Researcher: What surface does this nanobody cover on its target, a bacterial glutaredoxin domain-containing protein?

Target sequence: MEPQNIRLFVKTGCGWCDAAEEWLAEHDIKYATINVSHDAKSFREMQELSGQTRAPVIEIDGEILADFGPEELEEFWQELTGGK

Starting binder: EVQLVESGGGLVQPGGSLRLSCAASGFSDEFLAVIGWVRRAPGKGEELVAYLRTGYGDTWYADSVKGRFTISADISKNTAYLQMNSLRVEDTAVYYCARLVRVRGRDWSLNYWGQGTLVTVSS

Folding the sequences together gives this model.
Amino acid sequence: MEPQNIRLFVKTGCGWCDAAEEWLAEHDIKYATINVSHDAKSFREMQELSGQTRAPVIEIDGEILADFGPEELEEFWQELTGGK
Amino acid sequence: EVQLVESGGGLVQPGGSLRLSCAASGFSDEFLAVIGWVRRAPGKGEELVAYLRTGYGDTWYADSVKGRFTISADISKNTAYLQMNSLRVEDTAVYYCARLVRVRGRDWSLNYWGQGTLVTVSS
Repeated sequence: MEPQNIRLFVKTGCGWCDAAEEWLAEHDIKYATINVSHDAKSFREMQELSGQTRAPVIEIDGEILADFGPEELEEFWQELTGGK
Repeated sequence: EVQLVESGGGLVQPGGSLRLSCAASGFSDEFLAVIGWVRRAPGKGEELVAYLRTGYGDTWYADSVKGRFTISADISKNTAYLQMNSLRVEDTAVYYCARLVRVRGRDWSLNYWGQGTLVTVSS
């Protein structure tokens, strides 16, 4: 099953956020980016979804992975998609 | 803001059944989440007993409840359920509905907790 709704919460100057965007681009995955550095409302949303304040946070069809690197993102993606 | 409200707890004899409900609010369009039930017995730690991935339908059960408990959801009502059958005294606990997330890896983190509902199994 292919994910339909993907949002990535990022902070300006965040290296792990850059790595996440690179991973998504390399896999030709479309997503919406939400930068929380200049938007208190978006920052609170990231915090409520993930229960913590560190970026990146990715929401894929309502499922949340927070404070991750590319290895964790790949594992998360494989679990959601069955390895596709 | 997402809110989870548990109900359905009570006093039941061993071998009996209860159905817990978790009413969710604050989801914008669809009830898409990983929803779990966690129990806490007095003076003891937490035990994740079941979860459901509402978007995909996958379920998981702890060995302590497998075969006796069933988790489900009604997406149209934004409500998750825990059907508890063949209850035992050791199932006595406050049961919490929670949204599960992943932080830094594979382990589940409990993002949000309801107020809990007490289940007492006593002969």

Modeller: It covers an exposed strand and the neighbouring loops and helices, a surface mixing acidic and hydrophobic side chains. All structures and outcomes here are computed, not measured. Numbering runs sequentially along each chain, without an antibody scheme.

Researcher: The first round puts Arg106→Tyr in the binder's CDR3 loop. What happens?

Modeller: It is predicted to weaken binding greatly. Arg106 only grazes target Glu75 and Glu79, yet with tyrosine the binder has no reliable placement. Positive charge near those acids may help even without close contact. The start remains the running best.

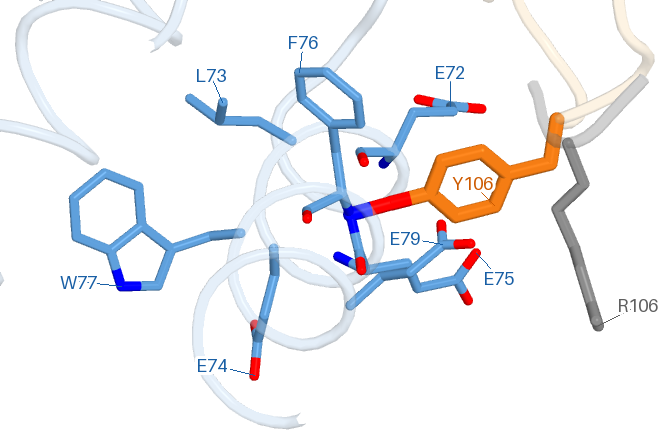
Arg106→Tyr, with the old side chain gray, the new one orange and target residues, including Glu75, Phe76 and Glu79, blue. Only one of the repeated predictions is pictured each time, with dashes for its possible hydrogen bonds; some don't hold up in repeat predictions, and the text doesn't count them.

Researcher: What about Ser28→Asp in CDR1 with Tyr56→Leu in CDR2?

Modeller: A large predicted loss, so the pair is dropped. Ser28 has no lasting target contact, while Tyr56 rests against target Met1, Glu63 and Leu80 and hydrogen-bonds to Asp61. The variant's binding mode is uncertain, and this round cannot separate the substitutions.

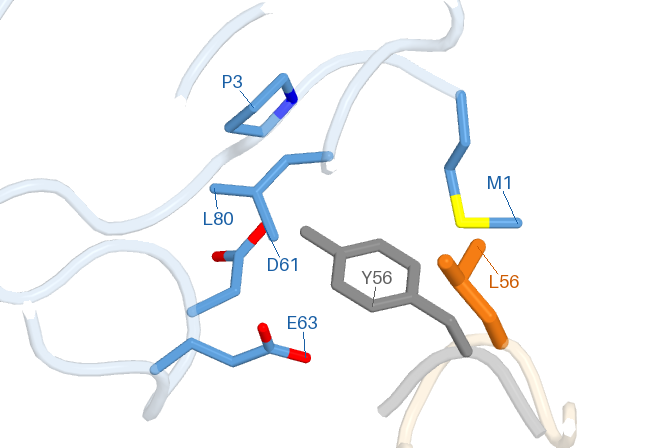
Tyr56→Leu overlaid on the earlier pose, with target Met1, Asp61, Glu63 and Leu80.

Researcher: And Tyr56→Leu alone?

Modeller: That is expected to enhance affinity and becomes the running best. Leucine keeps only the contact with target Leu80, while binder Arg53 gains a salt bridge to target Glu79. A smaller hydrophobic residue may let CDR2 settle better. This also implicates Ser28→Asp in the previous loss.

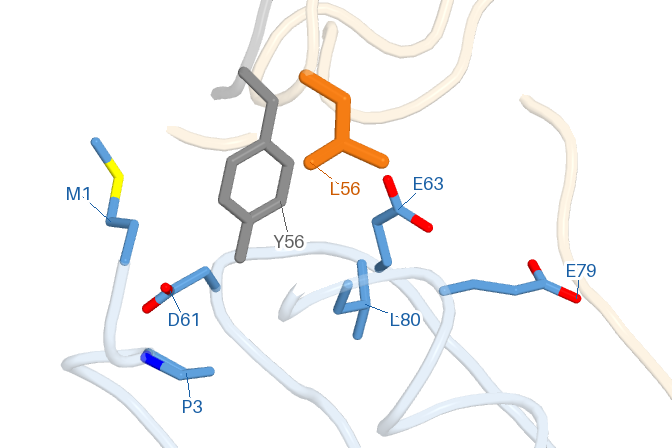
Tyr56→Leu beside target Met1, Asp61, Glu63, Glu79 and Leu80.

Researcher: How does Arg99→Gln in CDR3 fare?

Modeller: It is expected to reduce affinity sharply and is not kept. Arg99 hydrogen-bonds to the backbone of target Gly62, whereas glutamine yields no dependable complex. Being shorter and neutral, it may lack the reach or charge this site needs.

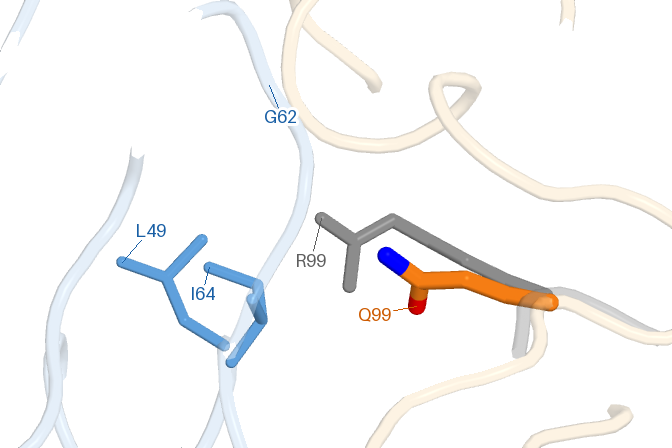
Arg99→Gln overlaid on the earlier pose, with target Leu49, Gly62 and Ile64.

Researcher: What do Leu56→Val and Asp58→Thr do in CDR2?

Modeller: They bring a predicted gain, and both enter the running best. Valine lies against target Leu80 as leucine does, and neither residue at binder position 58 makes a stable contact. Shedding negative charge near an acidic target could help, as could the more compact valine, but neither effect is isolated.

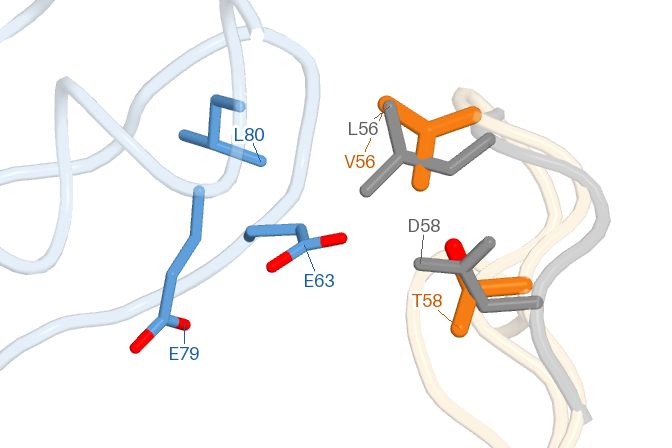
Leu56→Val and Asp58→Thr with target Glu63, Glu79 and Leu80.

Researcher: What about Val56→Glu with Arg106→Thr?

Modeller: Binding is predicted to weaken greatly, so neither stays. Valine's packing against target Leu80 gives way to glancing contacts with Glu79 and Leu80. Arg106 forms a salt bridge to target Glu75 in the running best, but threonine hardly reaches it. Both changes make the binder more negative, which probably suits this acidic helix poorly.

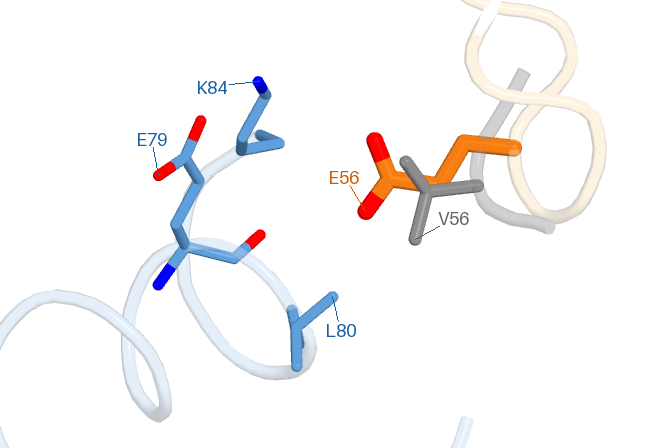
Val56→Glu beside target Glu79, Leu80 and Lys84.

Researcher: And Arg104→His in CDR3?

Modeller: Predicted affinity is about unchanged, and arginine stays. Histidine preserves the backbone hydrogen bond with target Ala66. It trades packing and a salt bridge with target Asp67 for a hydrogen bond to that residue's backbone, and removes a positive charge near target Arg54. These effects may cancel.

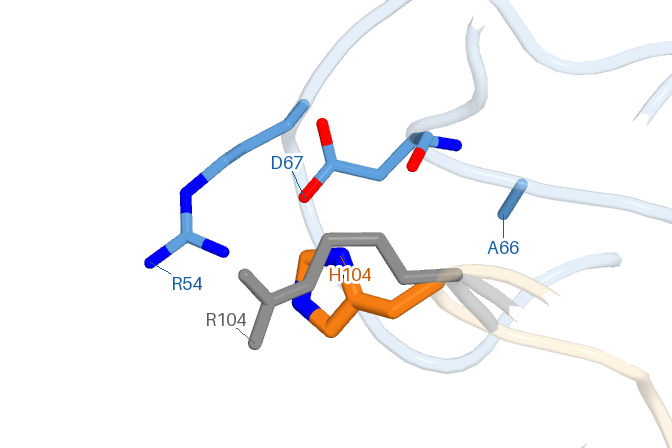
Arg104→His with target Arg54, Ala66 and Asp67.

Researcher: What follows from Val103→Tyr with Arg106→Glu, in the same loop?

Modeller: A large predicted loss, and both are discarded. Val103 only brushes target Ser50, Gln52, Ala66 and Asp67, while Arg106 pairs with target Glu75. The variant cannot be placed reliably. Charge reversal beside Glu75 is a plausible cause, though tyrosine's bulk may contribute.

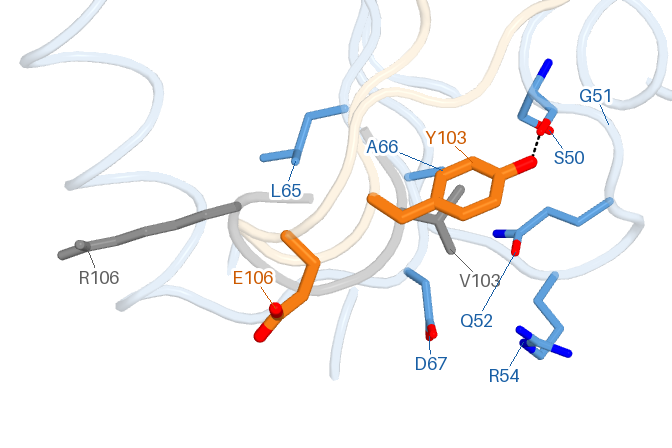
Val103→Tyr and Arg106→Glu, with target residues including Ser50, Gln52, Ala66 and Asp67.

Researcher: How about Asp29→Trp in CDR1 with Arg53→Lys in CDR2?

Modeller: The pair is expected to reduce affinity greatly and is set aside. Asp29 has no persistent contact, but Arg53 forms salt bridges to target Glu63 and Glu79. No convincing complex emerges. Lysine may not span both acids as arginine's broad guanidinium group does, although the tryptophan could also be responsible.

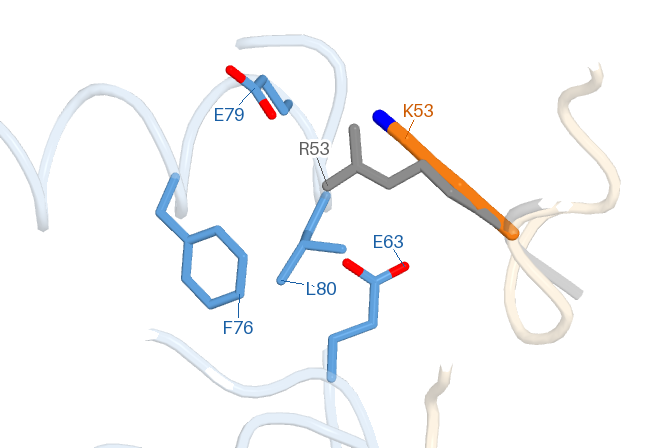
Arg53→Lys overlaid on the earlier pose, with target Glu63, Phe76, Glu79 and Leu80.

Researcher: What does Leu110→Ala in CDR3 do?

Modeller: It is predicted to strengthen binding and joins the running best. Neither side chain holds a target contact. Elsewhere, binder Leu32 and Arg53 gain packing against target Asp61 and Glu63, respectively. Binder Ala33 leaves target Gly62 and Glu63, and binder Arg99 loses a hydrogen bond to target Leu49's backbone. The loops may shift, but these contacts do not clearly explain the gain.

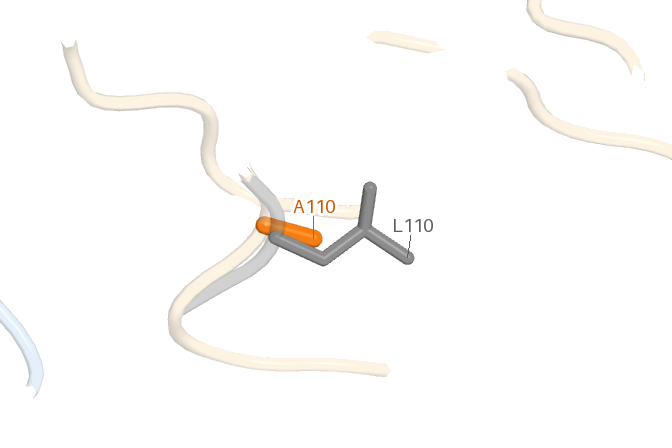
Leu110→Ala, with no target residue near enough to draw.

Researcher: And Leu32→Gly in CDR1?

Modeller: That is a predicted loss, so leucine stays. Its contact with target Asp61 disappears, as do binder Arg99's bond to target Gly62 and binder Val103's packing against target Gln52. Glycine's flexibility and missing side chain may loosen the neighbouring CDR3.

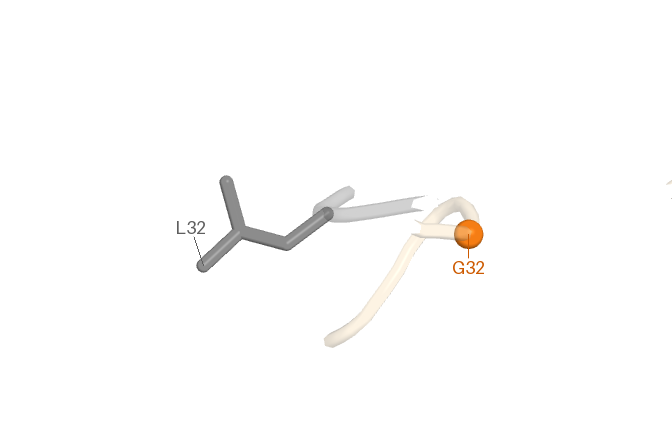
Leu32→Gly, with the old binder overlaid on the new pose and no target residue close enough to show.

Researcher: What about Val56→Leu with Trp108→Tyr in CDR3?

Modeller: Together they are predicted to weaken binding greatly, and the running best stands. Binder position 56 still meets target Leu80, and position 108 still skims target Glu63, though binder Leu32 loses target Asp61. That explains little of so large a drop. Leucine's earlier showing at 56 casts suspicion on Trp108→Tyr without isolating it.

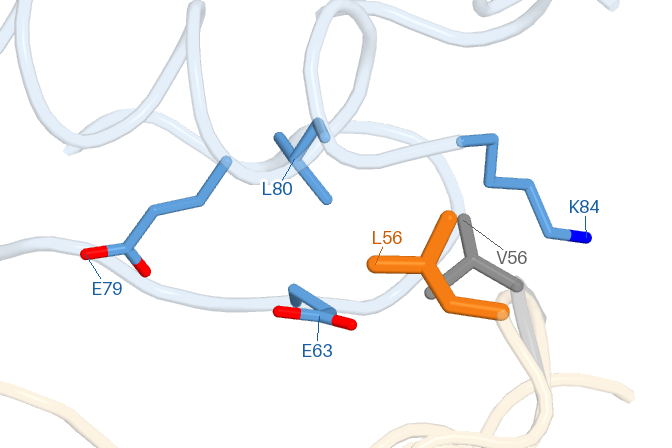
Val56→Leu beside target Glu63, Glu79, Leu80 and Lys84.

Researcher: How does Arg102→Leu in CDR3 fare?

Modeller: A steep predicted loss rules it out. Arg102 makes backbone hydrogen bonds with target Ile64 and Ala66, lies against Leu65 and forms a salt bridge with Glu79. The leucine variant has no trustworthy pose. Since leucine offers the same backbone groups, arginine's charge and length probably matter.

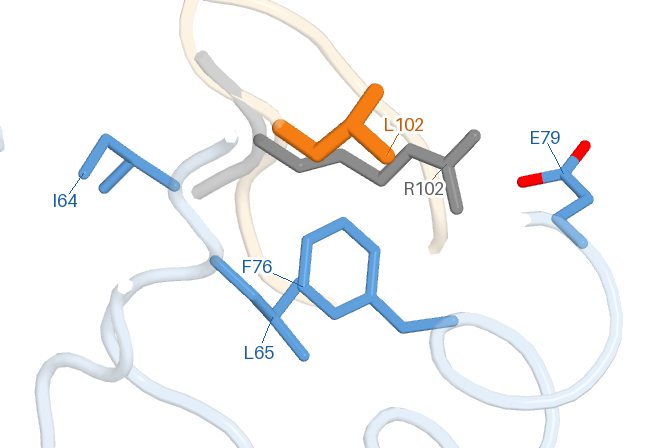
Arg102→Leu with target Ile64, Leu65, Phe76 and Glu79.

Researcher: And Arg99→Ser?

Modeller: It is expected to reduce affinity greatly, so arginine is retained. Arg99 reaches the backbone of target Gly62, whereas serine leaves the binder's placement unresolved. As with glutamine, a shorter neutral hydrogen-bond donor seems insufficient.

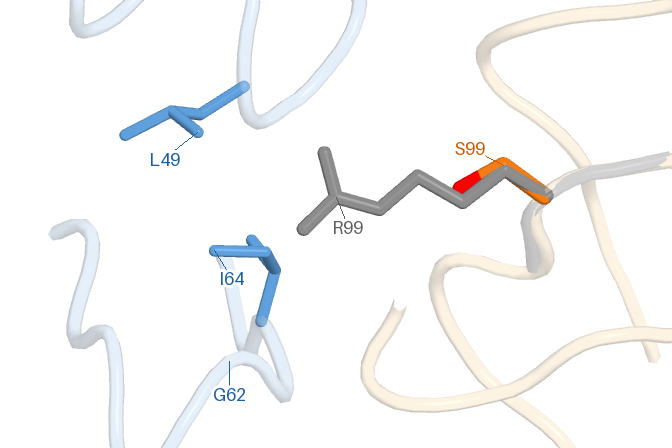
Arg99→Ser overlaid on the earlier pose, with target Leu49, Gly62 and Ile64.

Researcher: What happens with Asp29→Pro?

Modeller: Predicted binding stays about level, and proline is not adopted. Neither residue engages the target steadily. Binder Ala33 regains target Gly62 and Glu63, and binder Arg99 regains target Leu49's backbone, while binder Leu32 loses target Asp61. This looks like an even exchange.

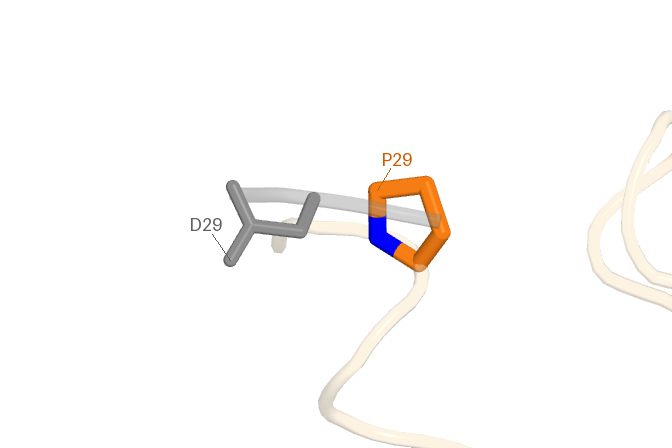
Asp29→Pro, with the old binder overlaid on the new pose and no target residue within drawing range.

Researcher: What about Arg102→His with Val103→Pro?

Modeller: They are predicted to weaken binding severely and are not kept. Arg102 holds the target's strand and Glu79, and Val103 touches target Gln52, but the variant finds no well-defined fit. Histidine is shorter and mostly neutral, and proline may distort the strand pairing. Either could be responsible.

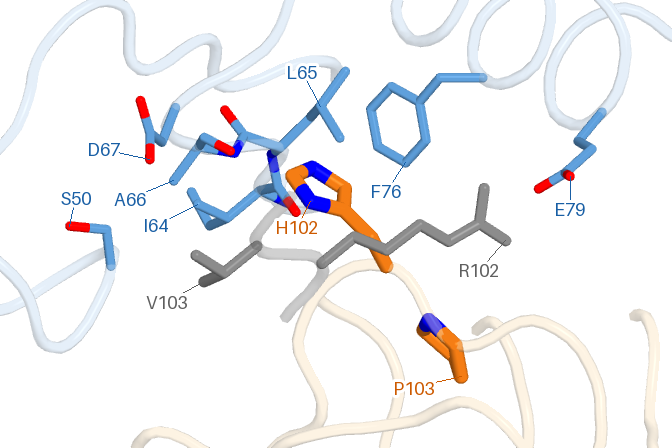
Arg102→His and Val103→Pro overlaid on the earlier pose, with target Ile64, Leu65, Ala66 and Glu79.

Researcher: And Ser109→Ala in CDR3?

Modeller: No appreciable change in affinity is expected, so serine remains. Neither residue has a consistent target contact. Binder Val103 loses its packing against target Gln52, apparently at little cost.

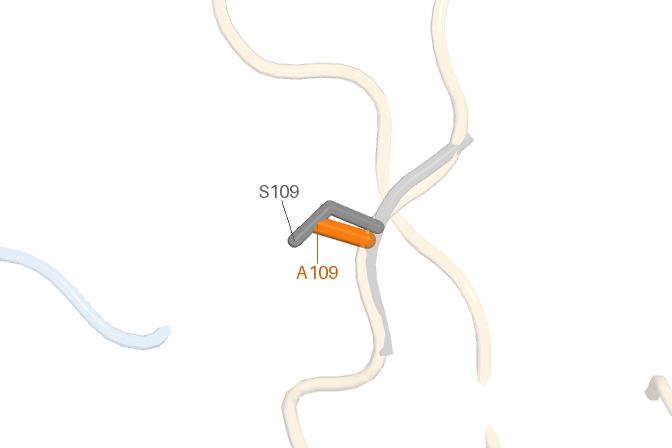
Ser109→Ala, with no target residue close enough to appear.

Researcher: Which design is best overall?

Modeller: The one carrying Tyr56→Val, Asp58→Thr and Leu110→Ala, with a large predicted gain over the start and a confidently modelled interface.

Its sequence: EVQLVESGGGLVQPGGSLRLSCAASGFSDEFLAVIGWVRRAPGKGEELVAYLRTGVGTTWYADSVKGRFTISADISKNTAYLQMNSLRVEDTAVYYCARLVRVRGRDWSANYWGQGTLVTVSS

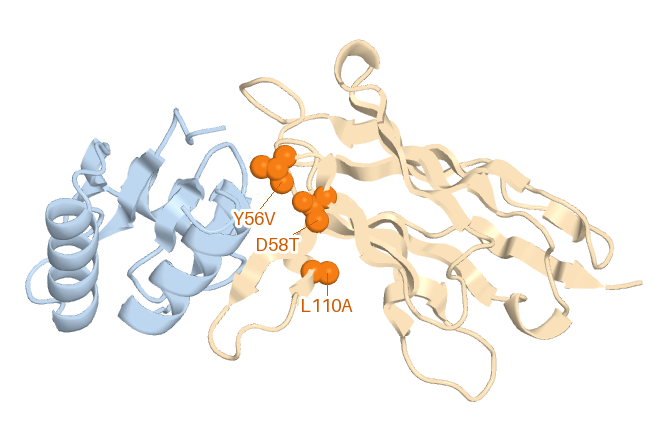
The whole final complex, with the target pale blue, the binder pale orange and side chains that differ from the start as orange spheres.

Researcher: What does this target want from a binder?

Modeller: The predictions favor a CDR3 that pairs with the target's strand at Ile64 and Ala66, through the backbones of binder positions 102 and 104. Around that pairing they favor arginines: binder Arg99 for target Gly62's backbone, Arg102 for target Glu79 and Arg106 for target Glu75. Binder Arg53, between target Glu63 and Glu79, probably belongs with them, though its effect is not isolated.

On the binder, they also favor a modest aliphatic side chain at 56 against target Leu80, leucine over glycine at 32 and alanine over leucine at 110. His104, Pro29 and Ala109 are tolerated. They argue against shortening the anchoring arginines and, less certainly, against replacing binder Trp108, putting proline in the paired segment or adding negative charge toward this acidic surface.